Student: Which surface does this minibinder cover on its target, a DUF6593 domain-containing protein?

The target sequence is: MRLEVSQPREGTTLIVDEFRTASYTITPVKNAENMSVIMKTGQSGEEVIAKFDFRTLRADRFWLHGKELDISKYLEKKAFSSTRTFMTAHGRTYSWAPAGVSSLVLRNNGGWEIGRSHNASRGIMGKEKHGAYIEIDDYDDLFQDLDELVITFAYIKERERRDRGA

The starting binder, 88 residues long, is: NEELKEELLDAAGEAARELIKERAPGYAYMIEEVSMTEVDNGYLVSMILKVAAKPDDPNYTLWYVDIYFYPDGEEIKKTVTIIKIEKN

Predicted complex (target, then binder):
């Protein structure tokens, strides 16, 4: 499955699956520049599925379906490693790890690559033009975890962006 | 230097993904082993991949892959070679 990643307006990220059965918007909170909200729009309507509060000198705050979680325990990063590991509500463990230039690789608990993010390409020098996207391999149980795969991806990318800006 | 070695290991991982998509489309893989050796004119990255129809499948093959990184002017180029493929 392919998820298209775009910025339809400044500060907003849109992630849409290739079948257009669900979409995710990551939007900054008005008058709260450190806060972002993820809204899922699906066949059954709209739902806020996550909220982030990015902080400079303290741990970030994180809410998953309205429940505050400790981000350092939910999306664990070991010392001297850029890999982040999480377990979904369905009990499956995944990791995101950097690969190449700004790409993230999604692996399952066994270490198998099951997805990868791709940066936008302008189609220069014979390369095909494309927008940014995430590939998630089509295995039976992955779609149950799609929300948390998107939420964890969005957090990592925004944390990286803010760390570069600091 | 350590920074170059890390960059080459990342490039080897990307080359492995491209190889699997080309030679075994739709198959899952993981890197079982990786090593890097400095050779006369570059670096040799040797990998053992588990390759299967889906993740965690006990019915996998082992792909022995060498990736040779070498200078060509101011660029670093690579050659990818499948040494062997064997049953689990």
């Amino acid at each position: 499955m392919r998820l298209e990643v775009s910025q339809p307006r400044e500060g907003t990220t849109l992630i849409v699956d290739e079948f257009r059965t669900a979409s995710y918007t990551i939007t900054p909170v008005k008058n709260a520049e450190n806060m972002s909200v993820i809204m899922k729009t699906g066949q059954s309507g709209e739902e806020v599925i996550a909220k982030f509060d990015f902080r400079t000198l303290r741990a970030d705050r994180f809410w998953l379906h309205g429940k505050e979680l400790d981000i350092s325990k939910y999306l664990e990063k070991k010392a001297f490693s850029s890999t982040r590991t999480f377990m979904t509500a369905h009990g499956r463990t995944y990791s995101w790890a950097p690969a190449g230039v700004s790409s993230l690789v999604l692996r399952n608990n066994g270490g198998w690559e099951i997805g990868r993010s791709h940066n936008a390409s302008r189609g220069i020098m014979g390369k095909e033009k494309h927008g940014a996207y995430i590939e998630i391999d089509d295995y039976d149980d992955l779609f149950q975890d799609l929300d948390e795969l998107v939420i964890t991806f969005a957090y990592i990318k925004e944390r990286e962006r803010r760390d570069r800006g600091a | 230097n350590e920074e170059l070695k890390e960059e080459l290991l990342d490039a080897a991982g990307e080359a492995a993904r491209e190889l699997i998509k080309e030679r075994a489309p739709g198959y899952a893989y993981m890197i079982e082993e990786v090593s890097m050796t400095e050779v006369d004119n570059g670096y040799l990255v040797s990998m053992i991949l588990k390759v299967a129809a889906k993740p965690d499948d006990p019915n996998y093959t082992l792909w022995y892959v060498d990736i040779y990184f070498y200078p060509d002017g101011e660029e670093i180029k690579k050659t990818v070679t499948i040494i062997k493929i064997e049953k689990n």

Tutor: It covers a patch of strands and loops, where the target's aromatic W112 and Y139 lie near its charged E113, R116 and E135. The binder's first helix meets the charged side chains, its first strand pairs with the target's backbone at E113, and its first two strands and a loop gather around W112. All structures and binding outcomes here are predictions, with no measured affinities behind them.

Student: With that as the working design, what do R17→A and K50→R do to the binder?

Tutor: The predicted effect is strongly negative. Binder R17, in the first helix, forms salt bridges with target E113 and E135, while binder K50, in the second strand, rests against target W112. The variant has no reliable placement. Losing the salt bridges is a plausible cause, but the two changes cannot be separated.

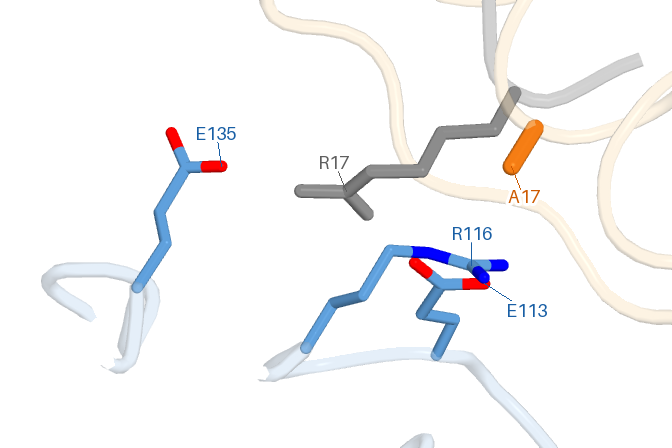
Binder R17→A with target E113, R116 and E135, showing the old side chain in gray, the new in orange and the target's residues in blue. The close-ups each come from a single predicted structure, whose polar contacts are dashed; a bond that most other predictions lack is treated as absent in the text.

Student: What about D56→N?

Tutor: Predicted binding is about the same, so D56 stays. This binder loop residue hydrogen-bonds to target N108 and W112 as either aspartate or asparagine, which suggests that its negative charge is dispensable.

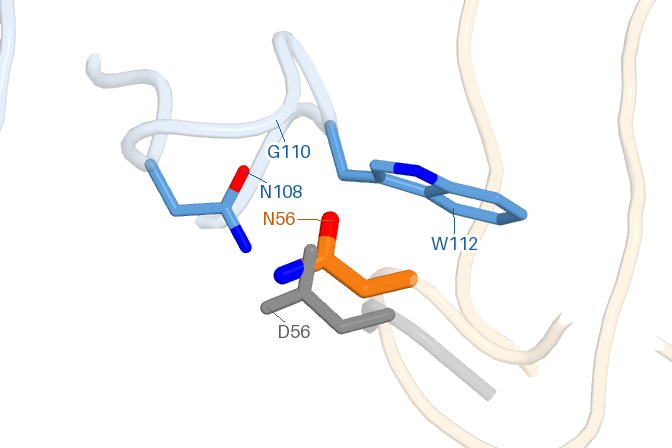
Binder D56→N beside target N108, G110 and W112.

Student: And K54→M, in the same loop?

Tutor: The predicted effect is neutral, and the change is not kept. Lysine and methionine both lie against target Y139, probably because each offers the ring a long, flexible chain. Binder R17 also gains some packing with target E135, to no evident benefit.

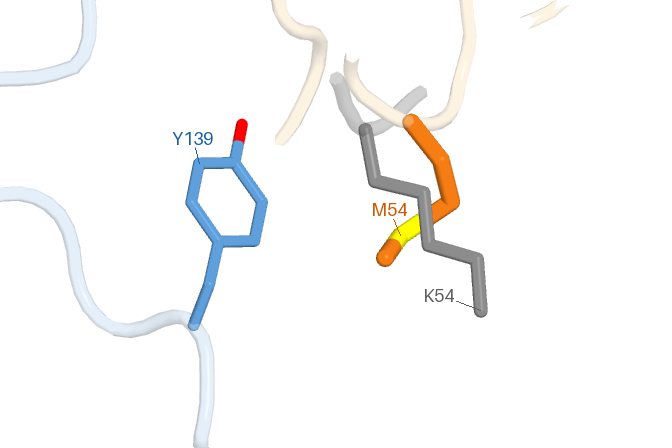
Binder K54→M next to target Y139.

Student: How does a design with A28→V and Y29→D fare?

Tutor: It is expected to be a much weaker binder. In the working design's first strand, A28 nestles against target W112 and Y139, while Y29 holds target E113 through backbone pairing, another hydrogen bond and packing. The new design cannot be placed with confidence. Aspartate may repel the target's glutamate, and valine may crowd the rings, but either change could be responsible.

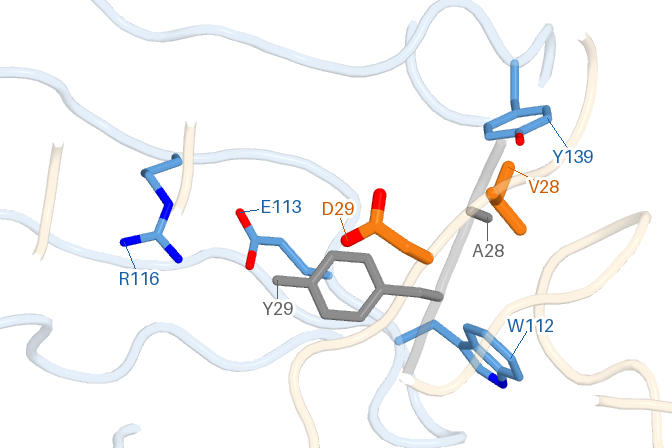
Binder A28→V and Y29→D with target W112, E113, R116 and Y139.

Student: What happens with Y29→P alone?

Tutor: There is a large negative predicted effect, so the start remains the working design. No dependable bound arrangement emerges. Proline lacks both the aromatic ring and a backbone amide hydrogen, and it fits strands poorly, so it probably disrupts the pairing and packing with target E113 together.

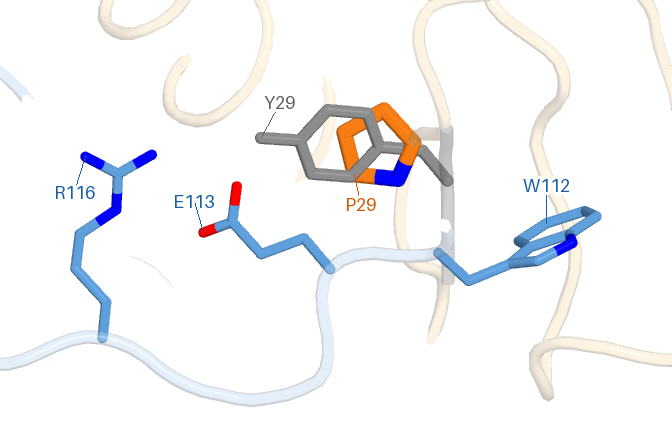
Binder Y29→P, overlaid on the earlier design's pose, with target W112, E113 and R116.

Student: What does I31→V do?

Tutor: This design is expected to be a stronger binder, and it becomes the working design. Position 31 is in the binder's first strand, but neither isoleucine nor the smaller valine keeps in contact with the target. The contacts do not explain the gain.

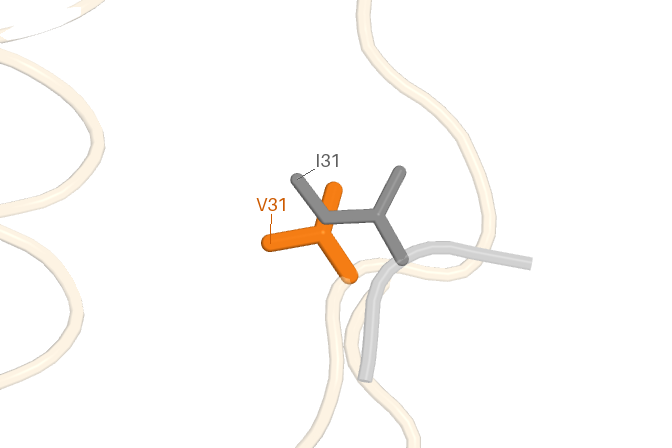
Binder I31→V, with no target residue near enough to draw.

Student: Building on that, what about K54→S with P55→E?

Tutor: The predicted effect is sharply negative. In the working design, loop residue K54 only grazes target W112 and Y139, whereas P55 sits against both. The variant's position on the target is uncertain. Replacing a rigid, nonpolar proline with glutamate could loosen the loop and spoil its fit to the rings, though the serine may contribute too.

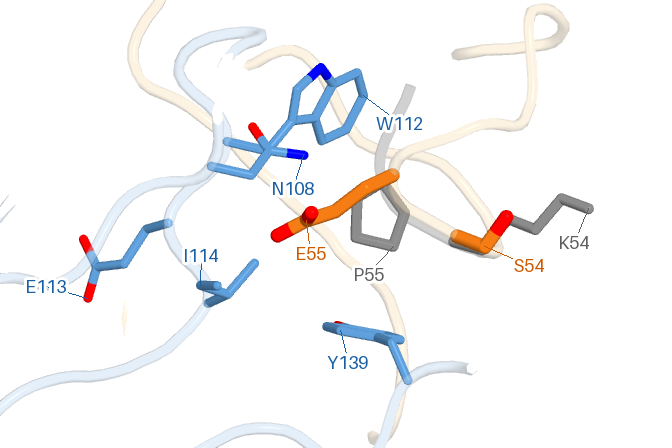
Binder K54→S and P55→E, overlaid on the earlier design's pose, with target N108, W112, E113, I114 and Y139.

Student: How about M30→L?

Tutor: Expected binding hardly moves, and methionine stays. Both side chains reach from the binder's first strand to target G111 and W112, so one medium-sized hydrophobic residue seems to serve as well as the other.

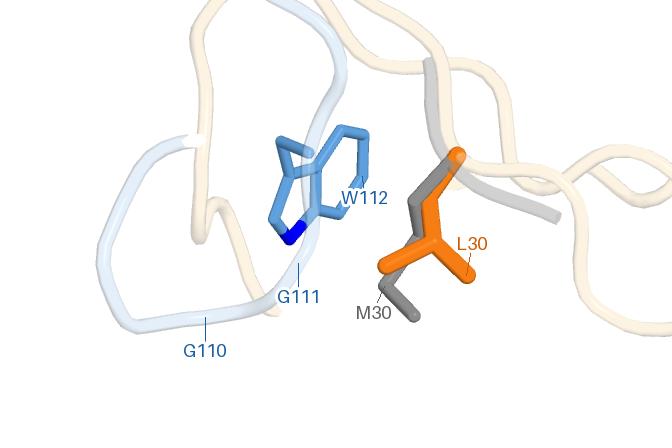
Binder M30→L beside target G110, G111 and W112.

Student: And Y29→F?

Tutor: The predicted effect is positive, and F29 joins V31 in the working design. Phenylalanine preserves the backbone hydrogen bond and packing with target E113, giving up only tyrosine's additional hydrogen bond. The hydroxyl therefore looks unnecessary. Perhaps its bond does not repay the cost of shedding water, but the contacts alone do not show why removing it helps.

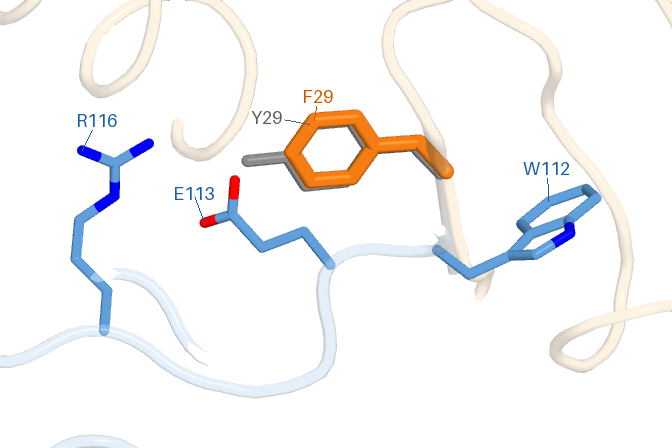
Binder Y29→F with target W112, E113 and R116.

Student: What comes of E14→R together with I83→K?

Tutor: A stronger binder is expected, and both changes are carried forward. In the binder's first helix, E14 simply lies against target R116. Arginine keeps that contact, packs against target H118, and hydrogen-bonds to target S103, H118 and the backbone of S117. Earlier in the helix, binder E7 gains packing and a hydrogen bond to the backbone at target V101, and binder D10 gains a hydrogen bond to target S103.

Binder position 83, in the fourth strand, has no lasting target contact before or after. A better-seated helix is a tempting explanation, but neither change is tested alone.

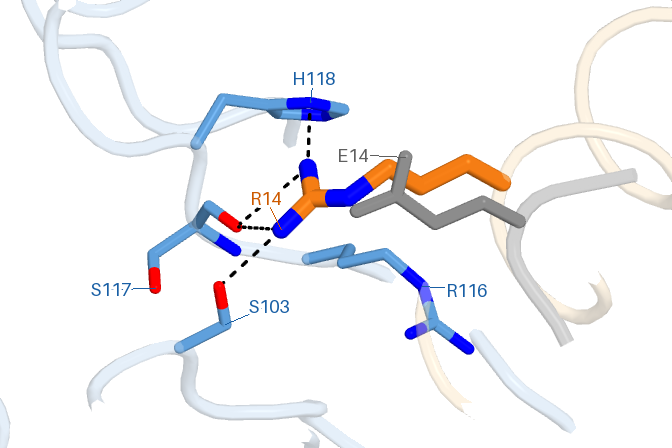
Binder E14→R among target S103, R116, S117 and H118.

Student: What if two glutamates are shortened, with E3→D and E74→D?

Tutor: Predicted binding stays level, and neither is adopted. Binder position 3, early in the first helix, loses its packing with target V101, while binder loop position 74 brushes target M125 either way. The lost contact appears to matter little.

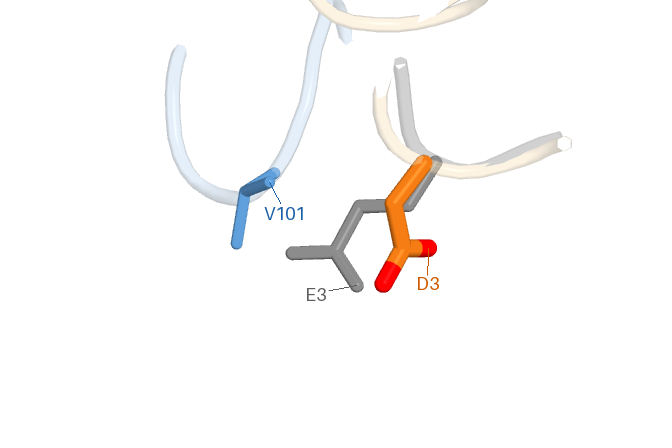
Binder E3→D near target V101.

Student: And E74→Q by itself?

Tutor: This design is expected to bind about as well as the working design, which stands. The faint touch on target M125 disappears, as does the hydrogen bond from binder D10 to target S103. Neither seems essential.

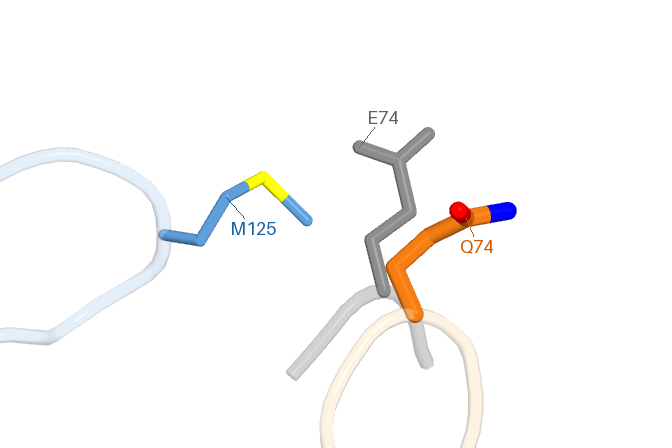
Binder E74→Q near target M125.

Student: What does R14→T do?

Tutor: Its predicted effect is neutral, so arginine is retained. Threonine only packs against target H118, losing the contact with target R116 and all of arginine's hydrogen bonds to the target. That cautions against crediting those bonds for the earlier gain. Removing the binder's glutamate may have mattered more, or I83→K may have played a part.

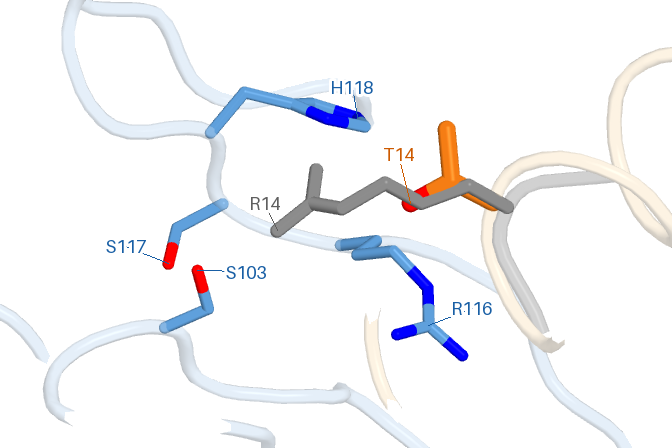
Binder R14→T with target S103, R116, S117 and H118.

Student: How does E3→F turn out?

Tutor: No real difference in binding is predicted, and E3 stays. Glutamate leans on target V101, but phenylalanine finds no stable contact. A hydrophobic side chain does not necessarily engage a hydrophobic neighbor just because it is close.

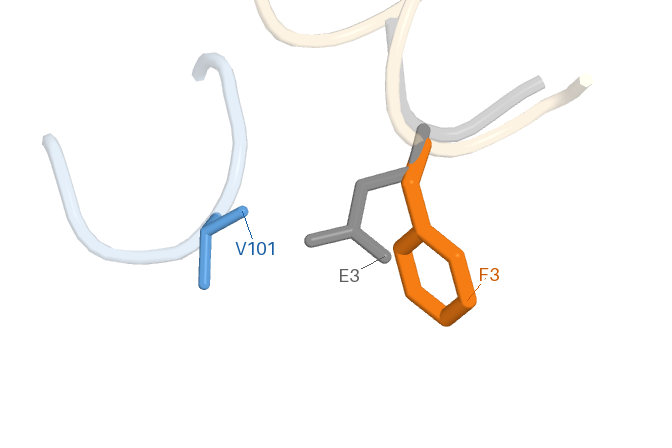
Binder E3→F beside target V101.

Student: What about F29→H?

Tutor: It is expected to be a comparable binder, and the working design keeps F29. Histidine maintains both the backbone hydrogen bond and the packing with target E113. A smaller, more polar ring can apparently fill the same role.

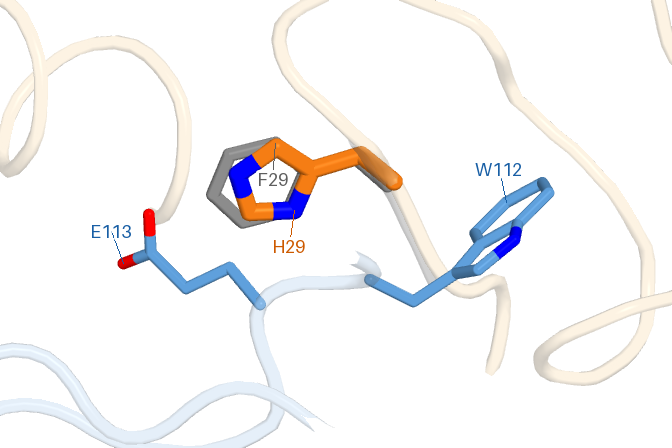
Binder F29→H with target W112 and E113.

Student: And E6→Q?

Tutor: The predicted effect is negligible, so the change is set aside. This residue of the binder's first helix only skims target G100, whether charged or neutral, which fits a position at the rim of the interface.

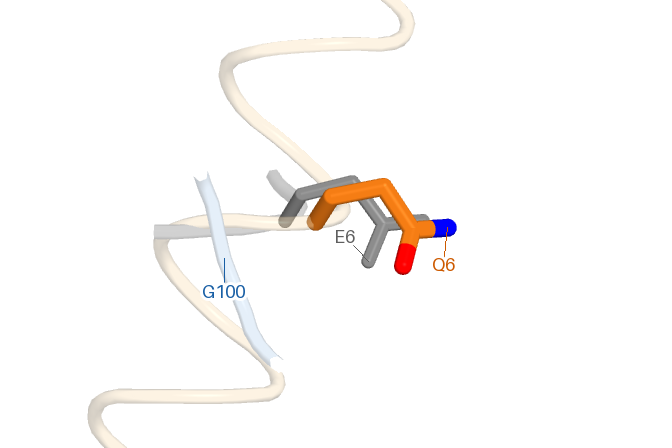
Binder E6→Q next to target G100.

Student: How does a design with F29→A and E74→S compare?

Tutor: A far weaker binder is expected, and neither change is kept. Alanine still makes the backbone hydrogen bond to target E113, but the ring's packing is gone, and serine loses the slight contact with target M125. The helix also loses hydrogen bonds, from binder E7 to the backbone of target V101, and from binder R14 to target S103 and the S117 backbone. Since other changes at binder position 74 are tolerated, the missing ring is the likelier cause, although this pair does not isolate it.

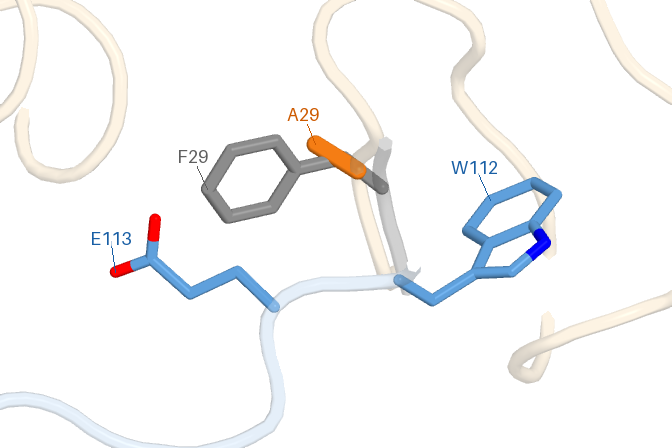
Binder F29→A beside target W112 and E113.

Student: What happens with E3→A?

Tutor: Predicted binding is essentially unchanged, and so is the working design. Alanine gives up the contact with target V101, as aspartate and phenylalanine do, again suggesting that binder position 3 contributes little.

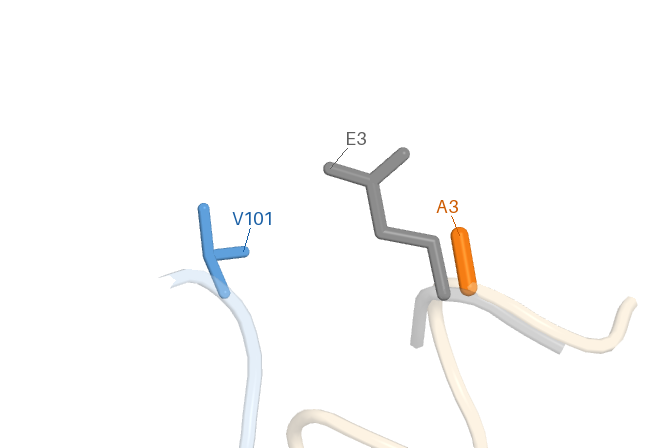
Binder E3→A with target V101.

Student: Which design comes out best overall?

Tutor: The one carrying E14→R, Y29→F, I31→V and I83→K. It is expected to be a much stronger binder than the start, and its interface is modelled with confidence.

Its sequence is: NEELKEELLDAAGRAARELIKERAPGYAFMVEEVSMTEVDNGYLVSMILKVAAKPDDPNYTLWYVDIYFYPDGEEIKKTVTIKKIEKN

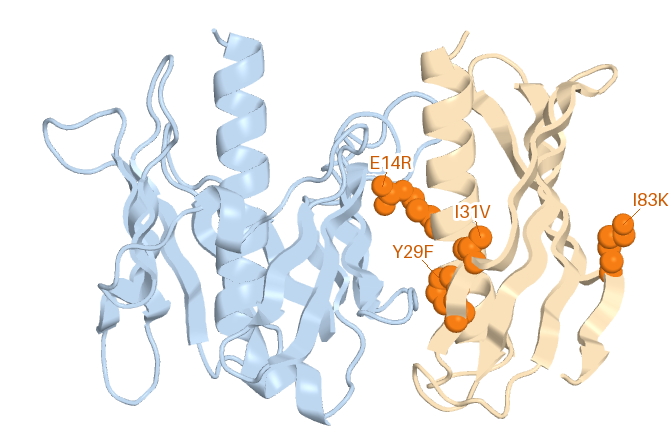
The whole final complex, with the target pale blue, the binder pale orange and the side chains that differ from the start as orange spheres.

Student: So what does this target want from a binder?

Tutor: The predictions favor a strand that pairs with target E113 and carries a flat ring at binder position 29. Phenylalanine does better there than tyrosine, with histidine about level with phenylalanine. Around target W112 and Y139, they favor keeping the largely nonpolar cover of binder A28, A52 and P55, with methionine or leucine at 30. Binder K50 also lies against W112, and aspartate or asparagine at binder 56 can bond to target N108.

Along the helix, the favored design has R17 forming salt bridges with target E113, E135 and D137. Binder K21 pairs with target E135, binder D10 pairs with target R116, and binder E7 reaches the backbone of target V101, though none of these three is varied. Arginine or threonine suits binder position 14, and valine is preferred to isoleucine at 31 for reasons the contacts leave open. Binder positions 3, 6 and 74 look tolerant.

The predictions argue against proline at binder position 29. With less certainty, because those changes come in pairs, they also argue against alanine or aspartate there, against removing binder R17, and against replacing binder P55 with an acidic residue.